Mutating a nanobody against PTPN20

The target is human tyrosine-protein phosphatase non-receptor type 20 (PTPN20).

Target sequence: IMQEFMALELKNLPGEFNSGNQPSNREKNRYRDILPYDSTRVPLGKSKDYINASYIRIVNCGEEYFYIATQGPLLSTIDDFWQMVLENNSNVIAMITREIEGGIIKCYHYWPISLKKPLELKHFRVFLENYQILQYFIIRMFQVVEKSTGTSHSVKQLQFTKWPDHGTPASADSFIKYIRYARKSHLTGPMVVHCSAGIGRTGVFLCVDVVFCAIVKNCSFNIMDIVAQMREQRSGMVQTKEQYHFCYDIVLEV

Starting nanobody, numbered sequentially rather than by an antibody scheme: QVQLQESGGGLVQPGGSLRLSCAASGFTFSDYAMSWVRQAPGEGREWVSSISYSGGYTYYADSVKGRFTIARDNVKNTLYLLMDSLKSDDTAVYYCAKEGLHLEYGDYSPLEGYFDYWGQGTQVTVSS

The two are predicted to dock like this:
């Protein structure tokens, strides 16, 4: 396991970060050193505007699994985030972080606070239709109305609330249930998955989801190959050796 | 040049109250989240409380929930910490800290890397 992770770390990956490094886009990045590749970044609208987000396509046993890996939205990027979700017809957002952890703001509150007042954005209005608080995650149902057309889109957000400040979850069981629920909820478009930077916990989620799908289909899988595919499309996916080891720990528990 | 200047510390008895202030200058205060961090003698820095840019969201360490209130005045460029029901364990130097722009990523980031400017601190001593 450790030798596999070291091999992934040493691999030279060609790719450029010109769009994320432009001065006009600097304020749109949560972390200055976590950027999408130009070739796989998610464009916004016809002008192909910038958001810190990457398309991820993982192939295993002839099946393709499609995701958007992205950072936790900033105050200045909340409109862009919802635009991305709707333009890609995504119905599931997997949020693998609390808003603040250990005194560090990991993600801005990008959704309406209450059932009473929608979130008013430049081009959209987001309504919280209902929510359910479970032991390990929160389910929120949104209706998003595009102001120009009046069309409505249903989006389910699943926020995992029990990832520890340090390391990985002691028990894989809660995270397994979370991922299974997210896959079950998927109907359209790529799953939008984010944590704070969109590489660490996000990478673990994508890896494990692909493995679960492979197990259901009685297909083989290779965790190193899955992580290698992700890293070609967004730099640094599955950030630490502890996170990499956790991917194996989850598989053993299933 | 960014400056953060804390005031309002002092000596109080257990159960007492204090109000800390942090005057901010040299940056657009309303663009940044602000925090209070404390350091007891011989201890590492401990996060106490944070407030969002607008003041709409507040966050507290478990050790101070229900006793401390963070607030900000974006007109006066001032951050506050109202401390009630003080305990001896609250004895520390209290620092005002500004959220950094252009942060480097670390999933286990130390507090020092997250904040780009700190005040000089104000001493709070809770003694019977």

All structures here are computed models, and all binding outcomes are predictions drawn from them, not measurements.

1. Q: What do Y53->S and Y57->S in CDR2 do together with D107->Y in CDR3?
A: They probably impair predicted binding, and the starting design remains the current lead. Before the mutations, Y53 rests on target L75, Y57 lies against target H109 and I113, and D107 has no stable partner. The mutant cannot be placed reliably, so lost aromatic packing is only a possible cause.

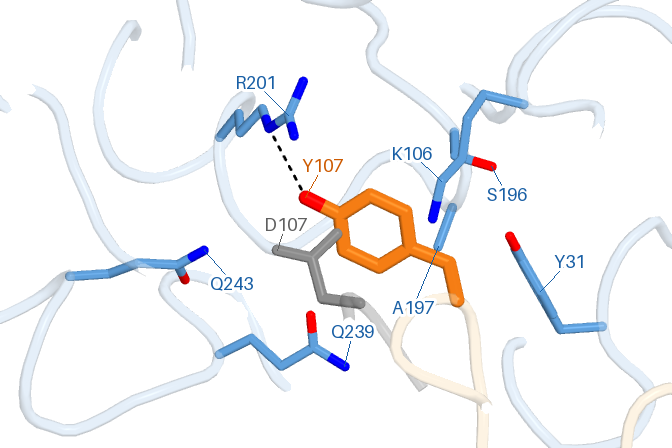
D107->Y near target K106, R201 and Q239, with the old binder laid onto the new pose (old side chain gray, new one orange, target residues blue). Here and below, any dashes link polar atoms that lie close in one sampled model; some don't hold up in repeat predictions, and the text doesn't count them.

2. Q: What follows from reversing a CDR1 charge with D31->R?
A: Computed binding goes up sharply, making this the current lead. Neither side chain has a steady contact with the target, although binder S109 gains a hydrogen bond to target H166. The effect may come from longer-range electrostatics or a shift in the loops.

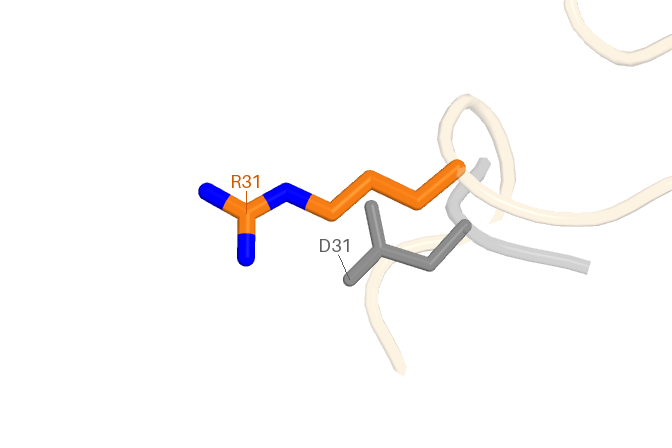
D31->R, with no target residue near enough to draw.

3. Q: How does the binder fare with G56->D in CDR2, A61->E in the framework and G106->D in CDR3?
A: The result is a predicted loss. None of these positions had a stable contact, and afterward only D56 grazes the target, at I113. Hydrogen bonds form elsewhere, but binder E104 and Y105 lose their packing on target D33 and I199 respectively, suggesting that CDR3 sits less well.

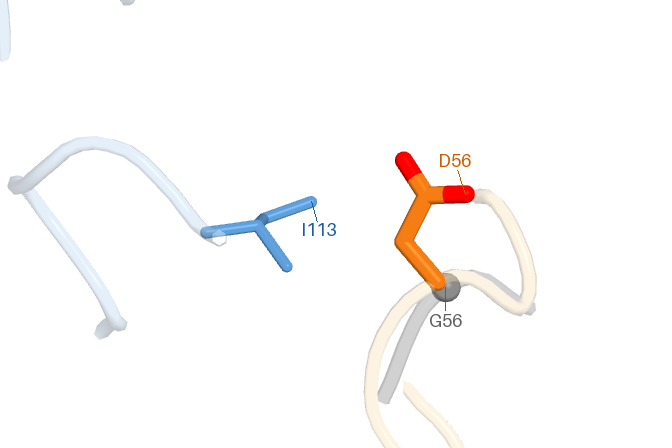
G56->D beside target I113.

4. Q: What happens when R31->D accompanies L101->R and E104->D in CDR3?
A: Computed binding goes down steeply. D31 just brushes target L75, and position 101 still has no steady partner. D104 keeps the salt bridge to target R32 but no longer packs against target D33, whose like charge stays close. Undoing trial 2 could explain much of the loss, though the mutations are not separated here.

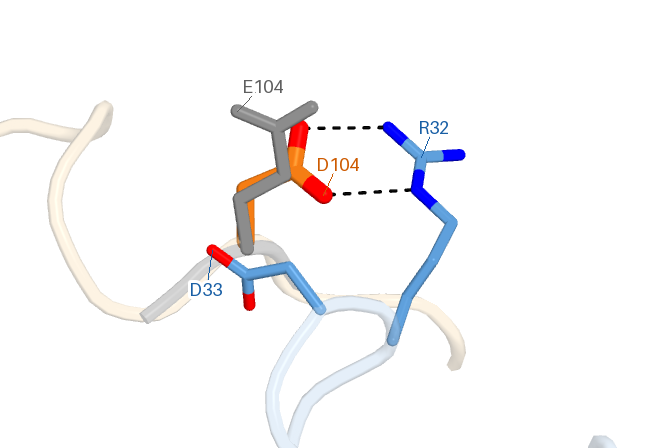
E104->D beside target R32 and D33.

5. Q: What comes of enlarging two CDR2 serines with S50->V and S52->Y?
A: Predicted binding is essentially unchanged, and neither mutation is kept. V50 turns a glancing contact with target I100 into packing, while Y52 reaches target I100, I105 and Y108 from a previously unengaged position. Binder Y105 loses its hydrogen bond to target Q239 and binder W47 leaves target G102, which may cancel the added burial.

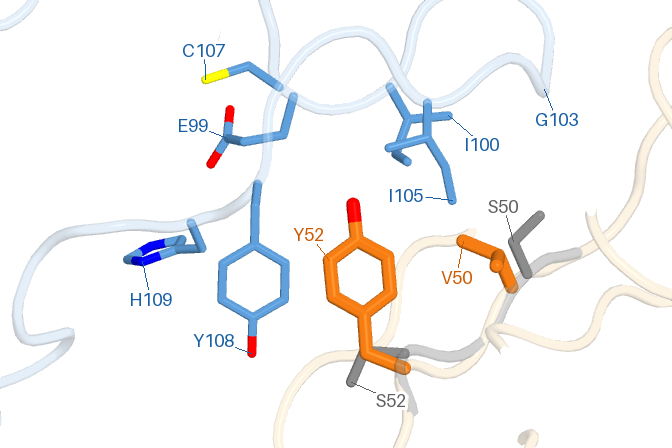
S50->V and S52->Y near target I100, G103, I105 and Y108.

6. Q: What do A61->E and G106->D do without the mutation at 56?
A: The pair is predicted to impair binding. Neither position holds onto the target before or after, but binder Y105 again leaves target I199, and binder S109 loses its bond to target H166. A loss therefore does not require G56->D. Replacing the flexible G106 may distort CDR3, but A61->E could also be responsible.

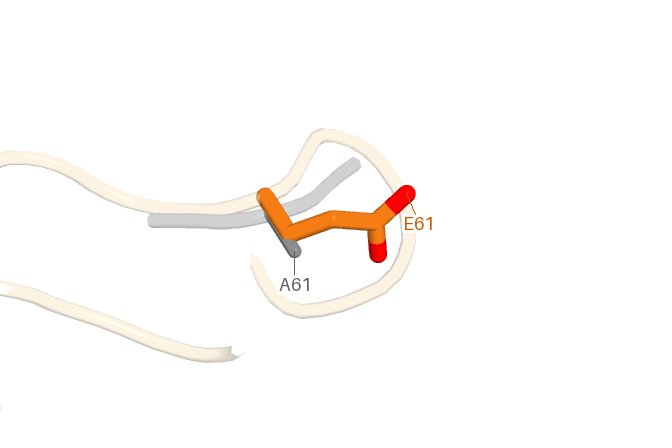
A61->E, with no target residue within drawing range.

7. Q: What is the effect of replacing two aromatics, through Y57->L in CDR2 and F115->S in CDR3?
A: There is a large predicted loss. In the current lead, Y57 covers target H109 and I113, while F115 only skims target G103. The mutant has no dependable pose. Leucine may be a poor substitute for the flat ring, or F115 may support the shape of CDR3.

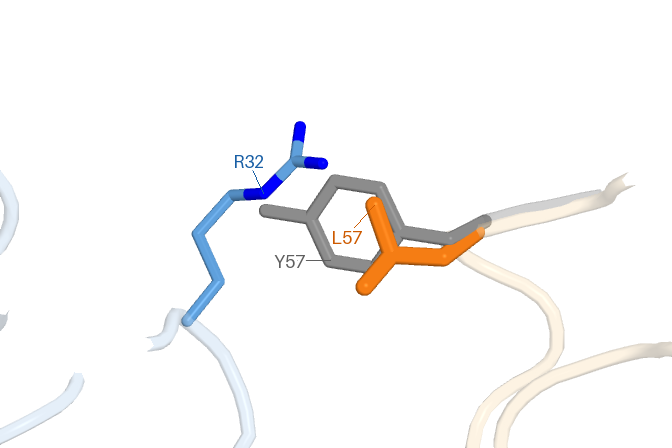
Y57->L near target R32, with the old binder overlaid on the new pose.

8. Q: What does adding a methyl group with S52->T do?
A: It gives a slight predicted gain and joins the current lead. Serine had no lasting contact, whereas threonine settles against target Y108. A small branched side chain seems able to meet that ring without displacing other contacts.

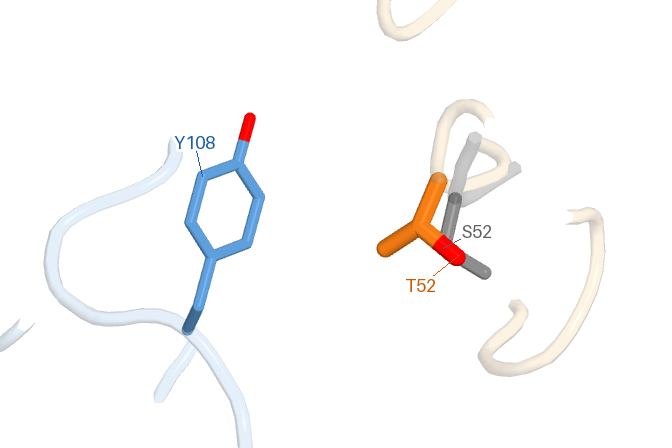
S52->T beside target Y108.

9. Q: How does T52->S fare when paired with G106->A?
A: Computed binding goes down. Packing between position 52 and target Y108 fades to a light touch, and A106, like the glycine, has no steady partner. Elsewhere, contacts form with target R26, R32 and Y108 while others break at D33, I104 and H166. Since threonine brought only a slight gain, G106->A may share the blame.

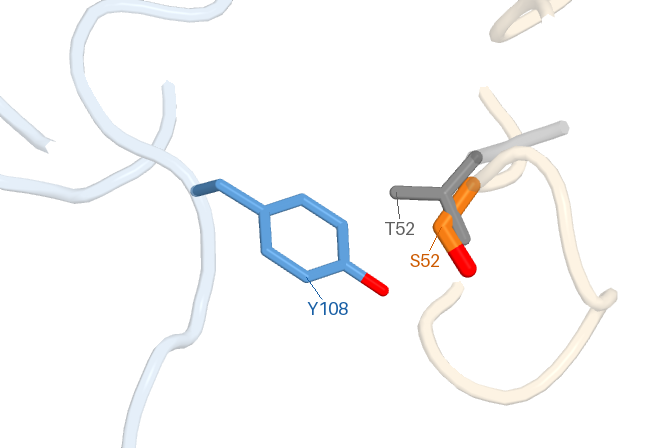
T52->S beside target Y108.

10. Q: What happens with S109->N alone, in CDR3?
A: It is predicted to impair binding severely. S109 hydrogen-bonds to target H166, and with asparagine no reliable complex emerges. Asparagine can also form hydrogen bonds, so its larger size or different backbone preferences may be what unsettles the loop.

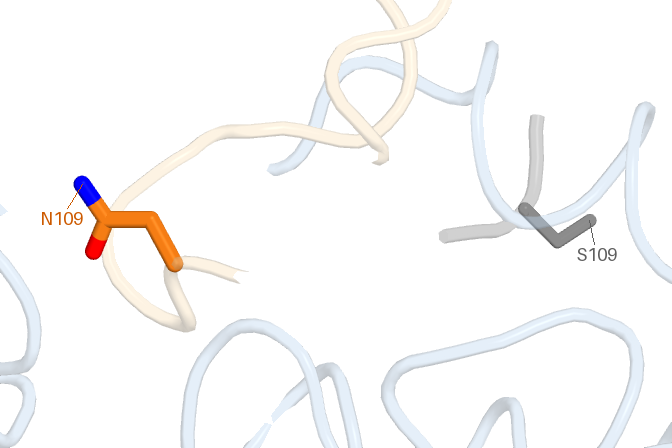
S109->N, with the old binder overlaid on the new pose and no target residue close enough to show.

11. Q: What does lengthening an acidic side chain with D107->E do?
A: It brings a predicted loss. D107 only grazed target H166, whereas E107 forms a salt bridge with target R201 and a backbone hydrogen bond to target K106. However, binder E104 comes off target D33 and binder Y108 off target I104. The lost packing may outweigh the new polar contacts.

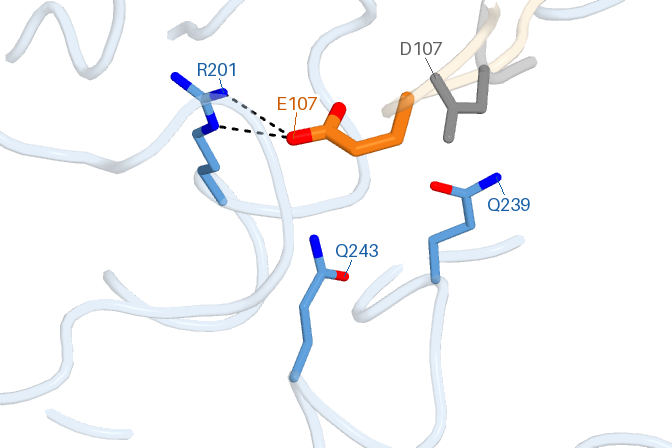
D107->E near target R201, Q239 and Q243, with the old binder overlaid on the new pose.

12. Q: How does Y53->S behave by itself?
A: Computed binding goes up slightly, and the mutation is carried forward. Tyrosine lay against target L75 and Y108, while serine hardly reaches L75, and binder S109 loses its bond to target H166. These contacts do not explain the gain, but they suggest that both the ring and that bond are dispensable.

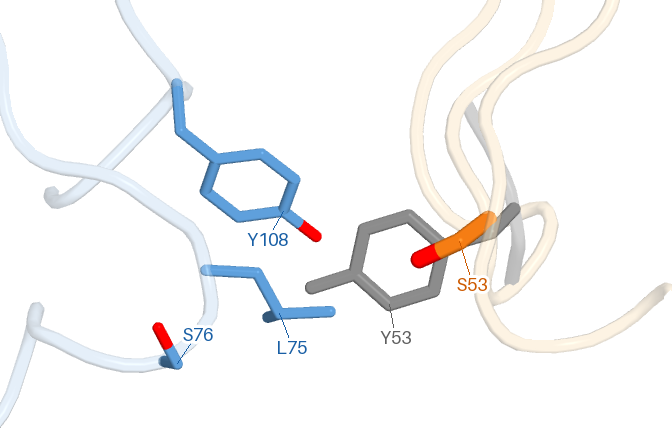
Y53->S near target L75, S76 and Y108.

13. Q: What does D107->E do now that the binder carries S53?
A: Computed binding holds about level, so the current lead stands. Glutamate again trades a faint contact with target H166 for a salt bridge to target R201. Binder H102 and L103 gain packing on target R32 and Y31 respectively, perhaps balancing the departure of binder Y108 and L111 from target I104.

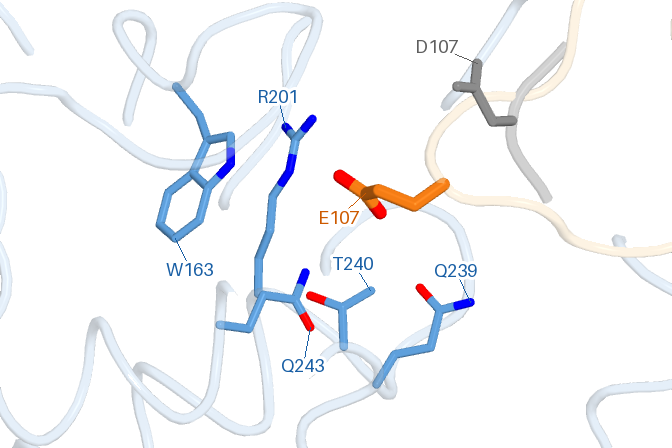
D107->E near target W163, R201 and Q239, with the old binder superimposed on the new pose.

14. Q: What if D107->E is combined with L101->S?
A: The pair is predicted to improve binding, and both enter the current lead. E107 again reaches target R201, and binder S54 gains a hydrogen bond to target Y108. Comparison with trial 13 points to L101->S, alone or in concert with E107. Neither leucine nor serine at 101 has a stable target contact, so the benefit is presumably indirect.

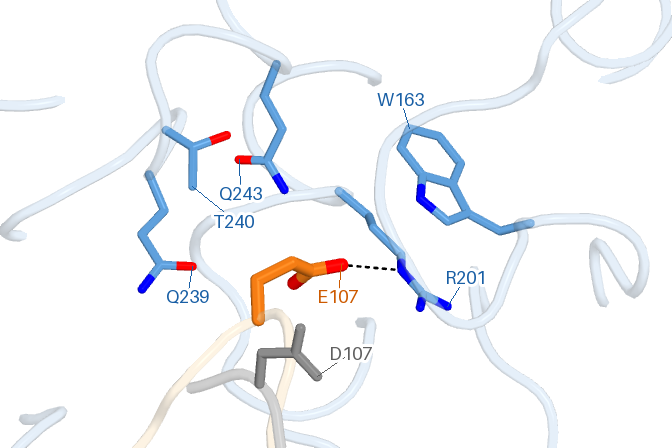
D107->E near target R201, T240 and Q243, with the old binder superimposed on the new pose.

15. Q: What results from T52->S, G106->D and E107->S together?
A: Computed binding goes down sharply. Position 52 still rests on target Y108. Where G106 brushed target K106 and Q239, aspartate presses against target C195 and G200 and hydrogen-bonds to the backbone of S196 and G200. S107 gives up the salt bridge to target R201, and binder S54 loses its bond to target Y108. Burying the aspartate may cost more than its new bonds repay, though no mutation is isolated.

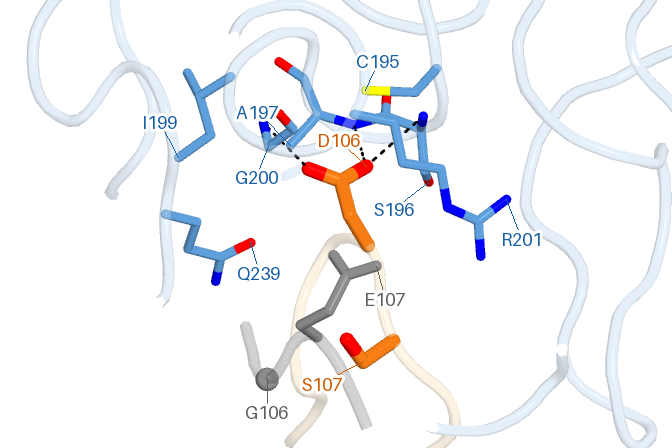
G106->D and E107->S near target C195, S196, G200 and R201.

The best design overall comes from trial 14. It carries D31->R, S52->T, Y53->S, L101->S and D107->E, for a large predicted gain over the start.

Final sequence: QVQLQESGGGLVQPGGSLRLSCAASGFTFSRYAMSWVRQAPGEGREWVSSITSSGGYTYYADSVKGRFTIARDNVKNTLYLLMDSLKSDDTAVYYCAKEGSHLEYGEYSPLEGYFDYWGQGTQVTVSS

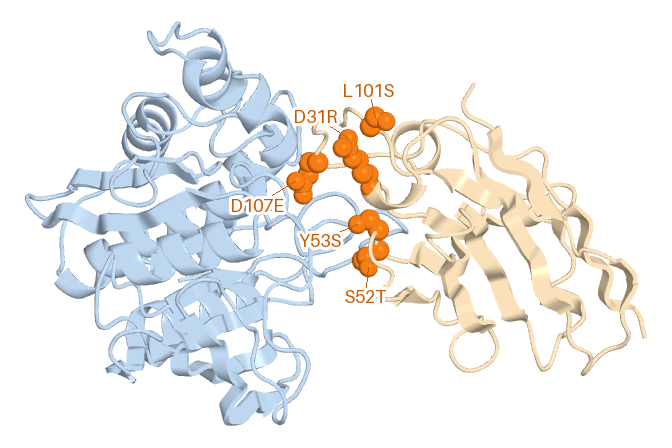
The final complex, with the target pale blue, the binder pale orange and side chains that differ from the start as orange spheres.

Against PTPN20, the predictions favor a CDR3 that combines acids with hydrophobic packing. Binder E104 and E107 pair with target R32 and R201, although E107 is part of a gain only alongside S101. Binder L103 bonds backbone to backbone with target R32, and aromatic Y105 lies among target Y31, I34, A197, I199 and Q239. Binder W47, Y59, L111 and Y114 supply large side chains to the target loop spanning E99 to I104. Target Y108 is met by the binder's small polar T52 and S54 and by the ring of Y57, which also covers target H109 and I113.

The predictions also favor arginine over aspartate at binder position 31 and, slightly, serine over tyrosine at 53. They argue against asparagine at 109, against replacing Y57 and F115 together, and against replacing G106, though that glycine is only ever changed alongside other residues. Extra contacts alone do not reliably raise computed binding.